The nanobody covered a mostly helical surface of an HPt domain-containing protein from Prolixibacteraceae, where a patch of hydrophobic side chains was bordered by polar and charged ones. Nothing was measured at the bench: all structures and all effects on binding were computed.

Target sequence: MDNTFQHIDPSQIETLAGGDKEFIKEMAEIFLEQIEEFVTNMGSFLQEKNWEKLAREAHTAKSSAMTFGMDDTGNLLKKIQLECEANNLDDVPGMVEDAISQLQAASPEVQELL

Starting nanobody: DVQLVESGGGLVQAGGSLRLSCAASGFTFDDYYDYWGRQAPGKGREWVSGISELFGATAYASSVKGRFTISRDNAKNTLYLQMNNLKPEDTALYYCARADIGTAERPEYWGQGTQVTVSS

In silico complex, binder last:
Amino acid sequence: MDNTFQHIDPSQIETLAGGDKEFIKEMAEIFLEQIEEFVTNMGSFLQEKNWEKLAREAHTAKSSAMTFGMDDTGNLLKKIQLECEANNLDDVPGMVEDAISQLQAASPEVQELL
Amino acid sequence: DVQLVESGGGLVQAGGSLRLSCAASGFTFDDYYDYWGRQAPGKGREWVSGISELFGATAYASSVKGRFTISRDNAKNTLYLQMNNLKPEDTALYYCARADIGTAERPEYWGQGTQVTVSS
């Protein structure tokens, strides 16, 4: 099998879309914009120590990432959400840094779906 | 136990309309996608329409585009398919499906379906 994708797995979105390429393109265009927003917002909320907003942003980012088959990133974002909600903050800055890196690395792959 | 229950099917003359409902219950996960499919006698399953509120998008099979409308009522946990200008070739068992996207296995759950019969 050709493994051209290291971060996303578009087979998940193809099942939802019934193979409709225009639907997939529309979702990919929006996901690219969302990635920039997730990266910016999570960074800001972390710096402000706004754990409530960081948890909400991580939850939304998880939903979007999982749609594109980013399972490891989605699990990390879920952990960020849960740790913020539990006020267990020691590892949160490192996890946010990792999640941002993974989201940014996925952008070129999402662009290939356009 | 998780359940998807379709309703609203029936017998209708060509040109008529029906509204299908799919009520979801028992699901504990919050990352999912819903869609409608159909299966005509002696034919394979056909994806009909899907909705993604997260990405603000809806999609339709070319055979129903412009005639069918998918929507959701999140407060009622119910998916809808408004079917207008029905044709005999729309005759099928219509089912809804829910895919759990919060796990790597991404299991799908299906309802039993509701029969739509369009007479000429």
């Amino acid at each position: 099998m050709d493994n051209t994708f290291q971060h996303i797995d578009p087979s998940q979105i193809e099942t939802l879309a019934g193979g409709d390429k225009e639907f997939i393109k529309e979702m990919a265009e929006i996901f690219l914009e969302q990635i920039e927003e997730f990266v910016t917002n999570m960074g800001s909320f972390l710096q402000e120590k706004n754990w409530e907003k960081l948890a909400r942003e991580a939850h939304t980012a998880k939903s979007s990432a999982m749609t594109f088959g980013m399972d490891d990133t989605g699990n990390l974002l879920k952990k960020i959400q849960l740790e913020c909600e539990a006020n267990n903050l020691d590892d949160v800055p490192g996890m946010v840094e990792d999640a941002i890196s993974q989201l940014q690395a996925a952008s070129p792959e999402v662009q290939e779906l356009l | 136990d998780v359940q998807l229950v379709e309703s609203g099917g029936g017998l209708v003359q060509a040109g008529g309309s029906l509204r299908l409902s799919c009520a979801a219950s028992g699901f504990t996960f919050d990352d999912y996608y819903d869609y409608w499919g159909r299966q005509a006698p002696g034919k394979g399953r056909e994806w009909v329409s899907g909705i993604s509120e997260l990405f603000g998008a809806t999609a339709y099979a070319s055979s129903v585009k412009g005639r069918f409308t998918i929507s959701r009522d999140n407060a009622k946990n119910t998916l809808y398919l408004q079917m207008n200008n029905l044709k005999p070739e729309d005759t099928a068992l219509y089912y809804c499906a829910r895919a759990d996207i919060g796990t790597a296995e991404r299991p799908e759950y299906w309802g039993q379906g509701t029969q739509v019969t369009v007479s000429s």

Residues were numbered sequentially along each chain, without an antibody numbering scheme. Each step introduced mutations into the best design so far and was compared with it.

## Step 1: S52V and F55T

In the binder's CDR2, S52 grazed target F23 and M27, while F55 nestled among target M27, I30, F31, Q34, S64, T67 and F68. With S52V and F55T, predicted binding was far weaker. No reliable pose emerged, perhaps because threonine could not fill the ring's space, although either mutation could have been responsible.

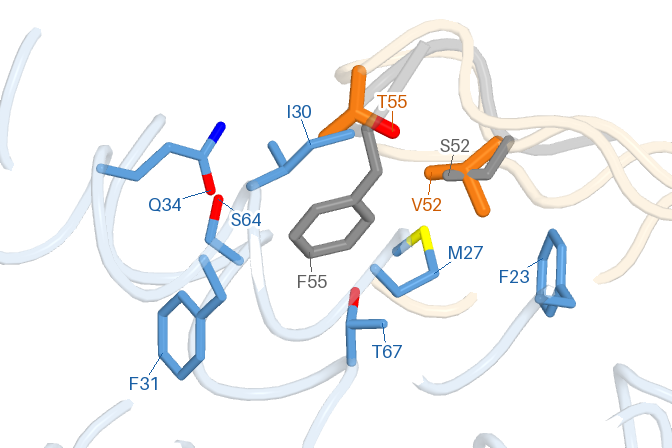
S52V and F55T near target F23, M27 and F31, with old side chains gray, new ones orange and target residues blue. These views use one predicted model apiece and draw its polar contacts as dashes; the description keeps to bonds found in a majority of the models.

## Step 2: I101L

I101L altered a CDR3 residue that rested against target T67. It was predicted to be tolerated, without gain, and was not kept. Leucine met target L16 instead, apparently an even trade, and binder D31 lost its salt bridge to target K62.

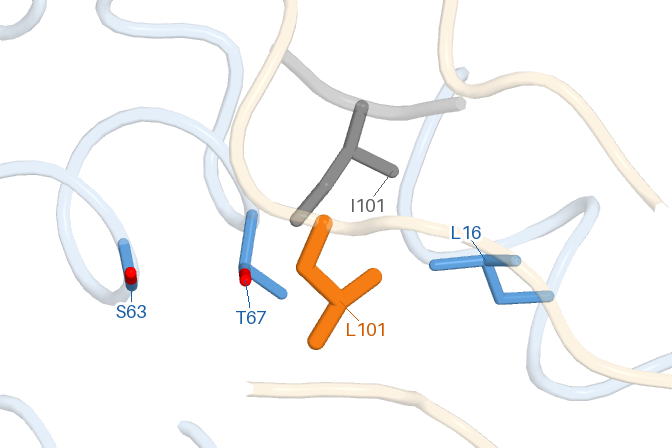
I101L beside target L16, S63 and T67.

## Step 3: Y33D and Y35D

In CDR1, Y33 lay against target L16 and T67, and Y35 brushed L16. Replacing both with aspartate was predicted to impair binding severely. The variant could not be placed with confidence, plausibly because small, charged side chains made poor partners for a leucine.

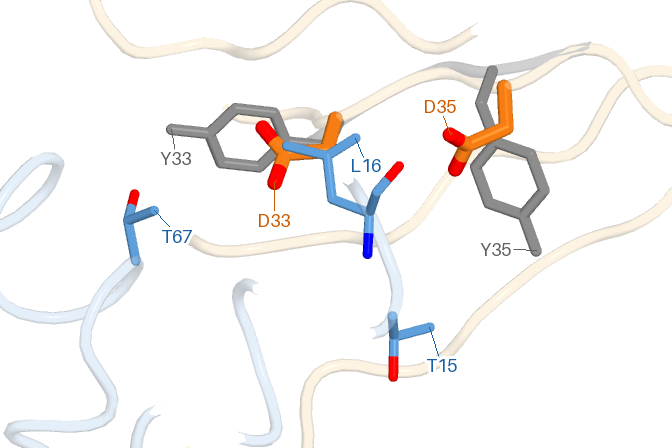
Y33D and Y35D laid onto the earlier pose, near target T15, L16 and T67.

## Step 4: A57V and I101L

A57V changed a CDR2 alanine touching target F23, and I101L again changed the neighbour of target T67. The pair was predicted to improve binding and was carried forward. V57 reached target F23 and E26, L101 spanned target L16 and T67, and the backbone of binder G102 hydrogen-bonded to target K62, which lost its salt bridge to binder D31. Since I101L alone had been neutral, valine's added reach probably mattered, alone or together with the leucine.

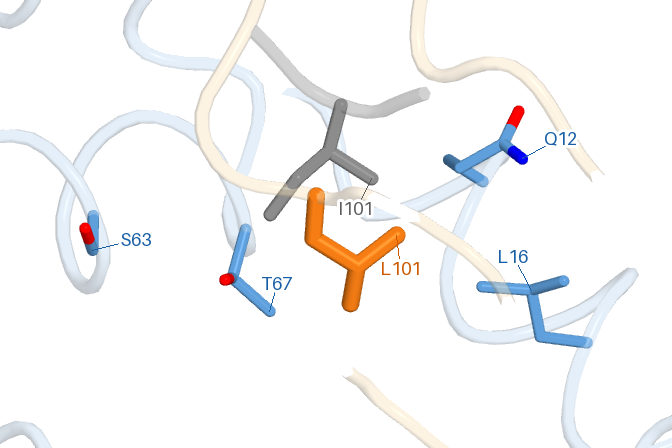
I101L among target Q12, L16, S63 and T67.

## Step 5: F55L and L101I

F55L removed the ring from the pocket around target F31 and F68, while L101I changed the residue spanning target L16 and T67. The variant came out far behind in the prediction. L55 lay against target S63 and S64, its backbone hydrogen-bonded to Q34, and I101 made only glancing contacts. Poorer hydrophobic packing was the likely cause.

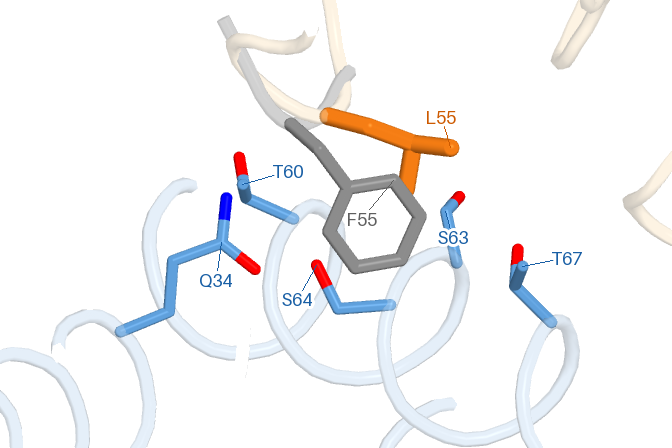
F55L near target Q34, S63 and S64, with the old binder laid onto the new pose.

## Step 6: F55Y and A59L

F55Y added a hydroxyl to the ring in the pocket, and A59L enlarged a CDR2 residue touching target F23. Predicted binding was weaker. Y55 hydrogen-bonded to the backbone of target S64 but lost target F31, while L59 still met F23. Either a partly buried hydroxyl or crowding by the leucine could have explained this.

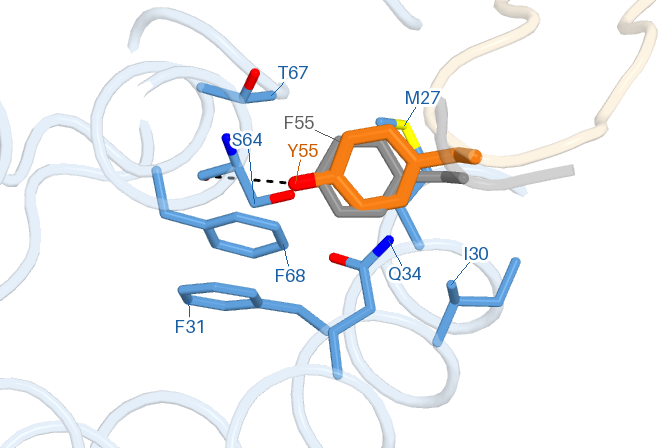
F55Y among target M27, F31, S64 and F68.

## Step 7: F55L and L101Q

F55L again replaced the ring in the pocket, now with L101Q at the contact with target L16 and T67. The combination was predicted to diminish binding sharply. L55 retained only target M27, and polar Q101 scarcely reached the surface, suggesting that both hydrophobic sites were left poorly covered.

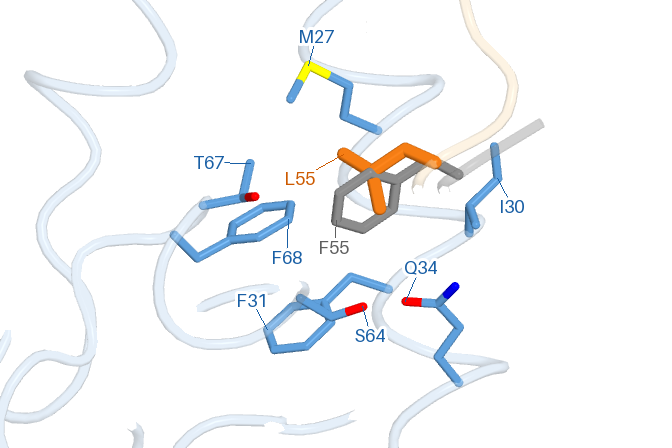
F55L with target M27, I30, F31 and F68.

## Step 8: F55R and A99G

F55R exchanged the same ring for a charged side chain, and A99G trimmed a CDR3 residue that grazed target L16. Together they were predicted to be damaging. The pose shifted, G99 made no lasting contact, and R55 touched target I30 and formed salt bridges with target E33 and E37. These ion pairs apparently did not make up for the lost packing.

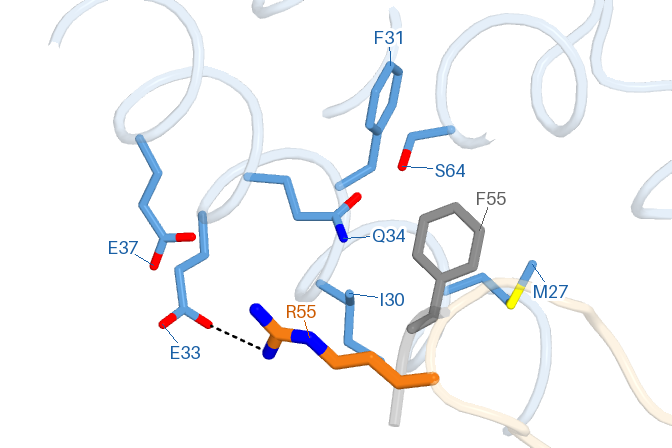
F55R near target I30, E33 and E37.

## Step 9: A99Q and L101I

A99Q lengthened the residue grazing target L16, and L101I altered the one lying across target L16 and T67. Predicted binding was essentially unchanged, and neither was kept. Both new residues touched the target only lightly, but gains elsewhere, including a salt bridge from binder K65 to target D20, may have compensated.

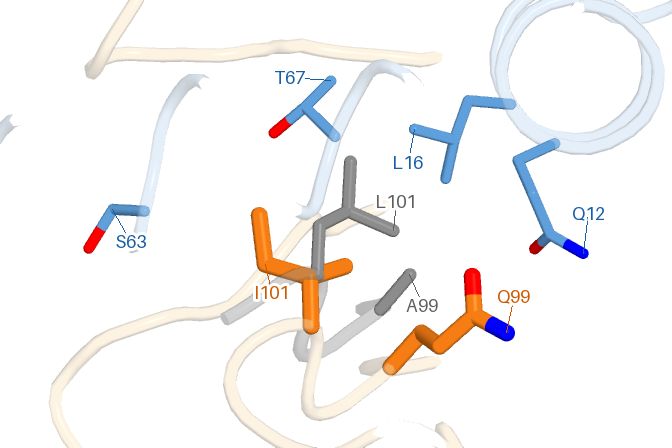
A99Q and L101I near target Q12, L16 and T67.

## Step 10: G102L

G102L added a side chain where the CDR3 backbone hydrogen-bonded to target K62. It was predicted to impair binding. L102 kept that bond and met target S63, but binder D31 lost its packing against S63, and binder L54 its backbone bond to target Q34. The added bulk probably disturbed the neighbouring loops.

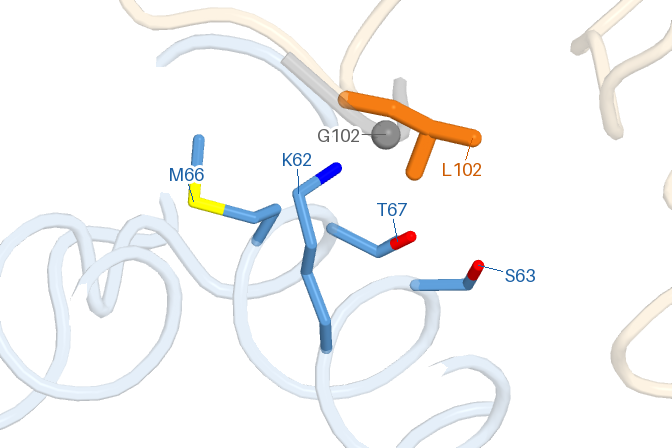
G102L beside target K62, S63 and M66.

## Step 11: F55N and V57W

F55N put an amide in place of the pocket's ring, and V57W enlarged the residue against target F23 and E26. Predicted binding was much weaker, and no dependable pose was found. An underfilled pocket, an oversized tryptophan or both might have been the cause.

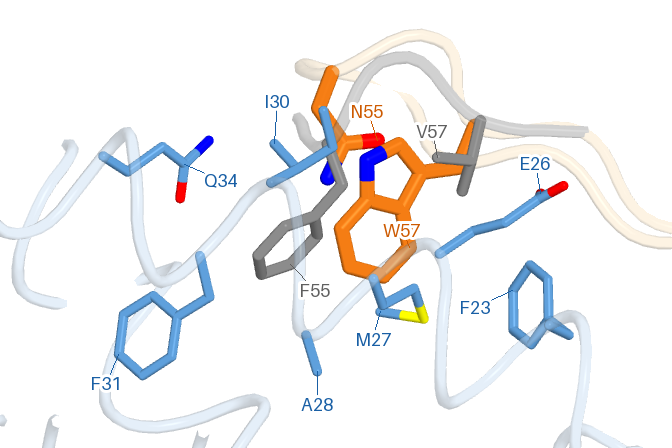
F55N and V57W laid onto the earlier pose, near target F23, E26, M27 and F31.

## Step 12: G50Y and L54E

In CDR2, G50 had no lasting target contact, whereas L54 rested on target S63 and S64 and bonded to Q34 through its backbone. G50Y with L54E was predicted to be highly damaging. With no trustworthy pose, crowding by tyrosine and burial of glutamate's charge remained conjectures.

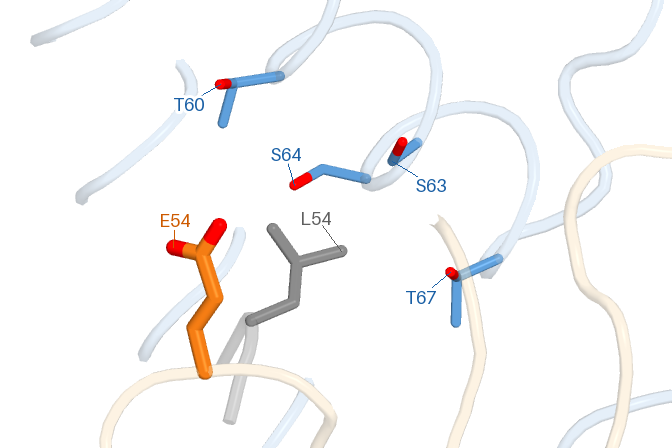
L54E laid onto the earlier pose, beside target S63, S64 and T67.

## Step 13: V57H and E108F

V57H changed the contact with target F23 and E26, and E108F a CDR3 residue that skimmed target L16. The variant came out far behind in the prediction. H57 met target I30 instead, and F108 settled on target T15 and L16, while binder L101 lost target L16 and T67. The new contacts seemed to come at the expense of more useful ones.

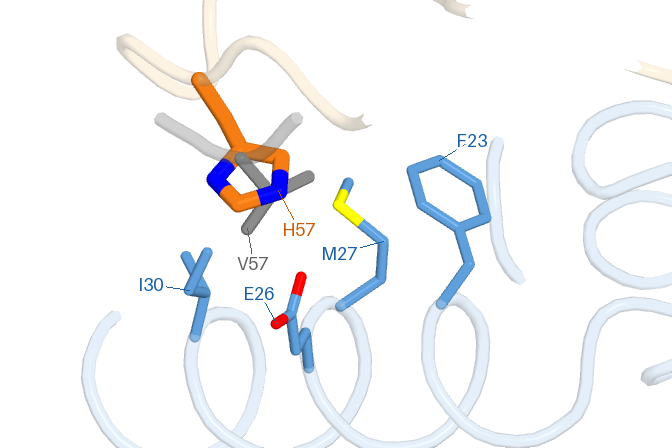
V57H among target F23, E26, M27 and I30.

## Step 14: G50L and G102Y

G50L and G102Y replaced two glycines, the first without a steady partner and the second bonded to target K62. They were predicted to diminish binding greatly. L50 reached target F23 and Y102 target M66, but binder Y33 lost both F23 and its hydrogen bond to the backbone of target L16. The interface may have lacked room for the extra bulk.

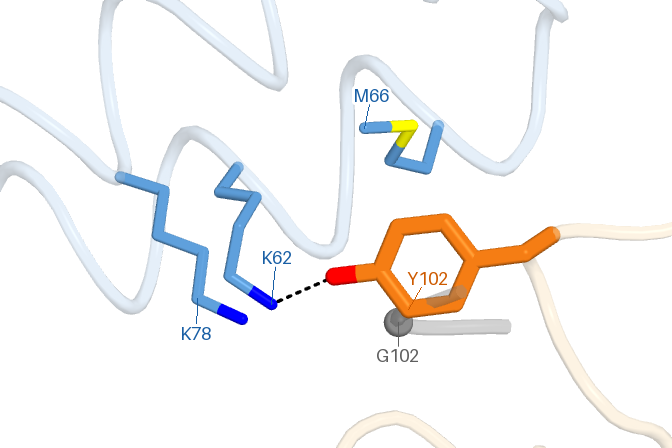
G102Y near target K62, M66 and K78, with the old binder laid onto the new pose.

## Step 15: V57I

V57I added one carbon to the side chain against target F23 and E26. It was predicted to boost binding and became part of the best design so far. I57 kept both contacts and added target M27, while binder R106 gained a hydrogen bond to target Q12. The modest extension probably covered more of the hydrophobic helix face.

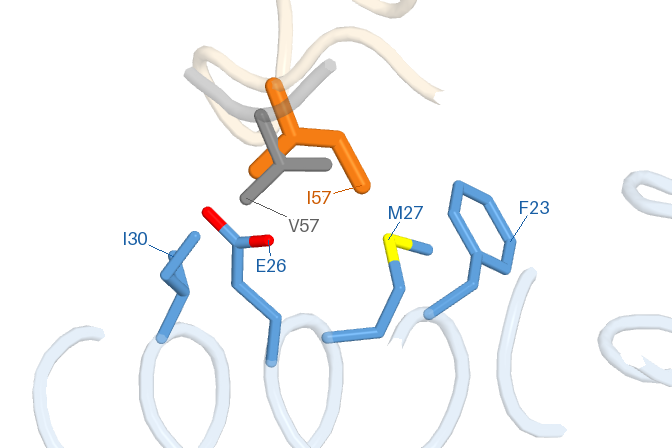
V57I against target F23, E26 and M27.

## Step 16: L101V and G102Y

L101V shortened the residue on target L16 and T67, and G102Y replaced the glycine bonded to target K62. Predicted binding was far weaker. V101 touched target Q12 and L16, and Y102 lay on target S63, which lost its hydrogen bond and packing with binder D31. As in step 10, bulk here may have displaced D31, although valine could also have contributed.

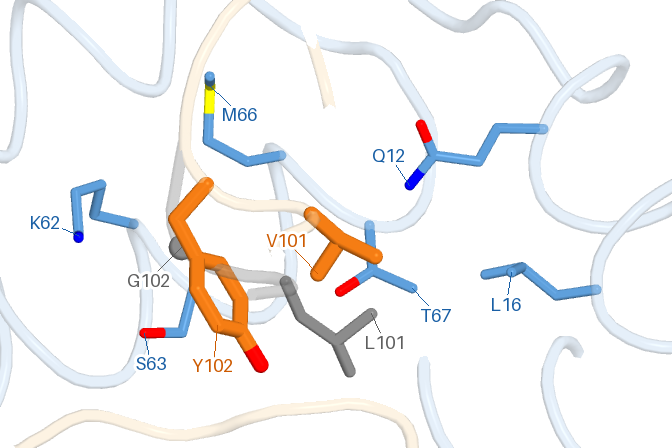
L101V and G102Y near target Q12, L16, K62 and S63.

## Step 17: Y33L and G102S

Binder Y33 lay against target L16 and hydrogen-bonded to its backbone, while G102 bonded to target K62. Y33L with G102S was predicted to impair binding strongly. L33 touched target L16 and F23 but had no hydroxyl to donate, and S102 met target S63 instead of K62. Losing these hydrogen bonds plausibly outweighed the extra packing that formed around L16.

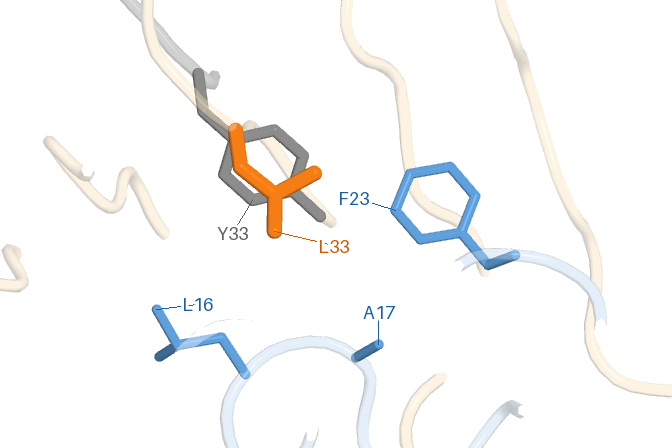
Y33L beside target L16, A17 and F23.

## Step 18: I57A and A59G

I57A shortened the residue covering target F23, E26 and M27, and A59G removed a methyl group touching F23. The pair was predicted to be advantageous and was kept. A57 retained only target F23, and G59 made little contact. However, binder framework residue W47 gained packing with target G18, D20 and F23, while giving up its hydrogen bond to the backbone of target L16. Binder G102 also lost its bond to target K62. The smaller residues may have let the tryptophan settle closer.

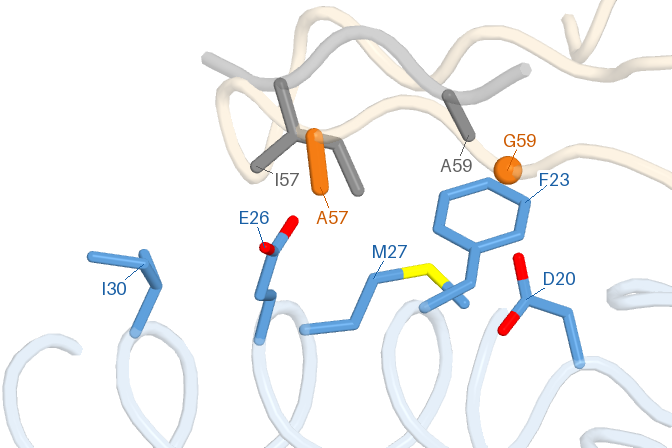
I57A and A59G near target D20, F23, E26 and M27.

## The resulting design

Step 18 gave the best design overall, with predicted binding far stronger than at the start.

Final nanobody: DVQLVESGGGLVQAGGSLRLSCAASGFTFDDYYDYWGRQAPGKGREWVSGISELFGATGYASSVKGRFTISRDNAKNTLYLQMNNLKPEDTALYYCARADLGTAERPEYWGQGTQVTVSS

Position 57 had returned to alanine, leaving only A59G and I101L as net changes. Because I101L alone had been neutral, the gain pointed to A59G, at least in the presence of L101.

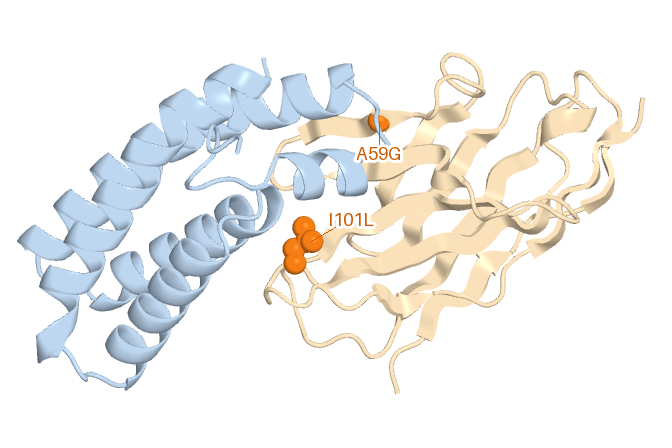
The final complex, with the target pale blue, the binder pale orange and the side chains that differ from the start as orange spheres.

## What the predictions favored

The predictions favored phenylalanine at binder position 55, in the pocket lined by target M27, I30, F31 and F68. Every replacement came out behind, although each was accompanied by a second mutation. Around it, the preferred interface placed binder L54 on target S63 and S64, leucine at 101 across target L16 and T67, and tyrosine at 33, offering target L16 both a ring and a hydroxyl. At the polar rim, binder D30 and D31 hydrogen-bonded to target H59, while binder K65 and R106 paired with target D20 and D71, respectively; none of these was tested by mutation.

Near target F23, the preferred size seemed to depend on the neighbours. Valine and then isoleucine at binder position 57 were favored alongside A59, but alanine with glycine at 59 did better still, apparently by making room for W47. Isoleucine with that glycine was never tried. The predictions also favored keeping glycine at binder position 102 and, on the weaker evidence of paired mutations, avoiding bulk at 50, rings at 57 and acidic side chains at 33, 35 and 54.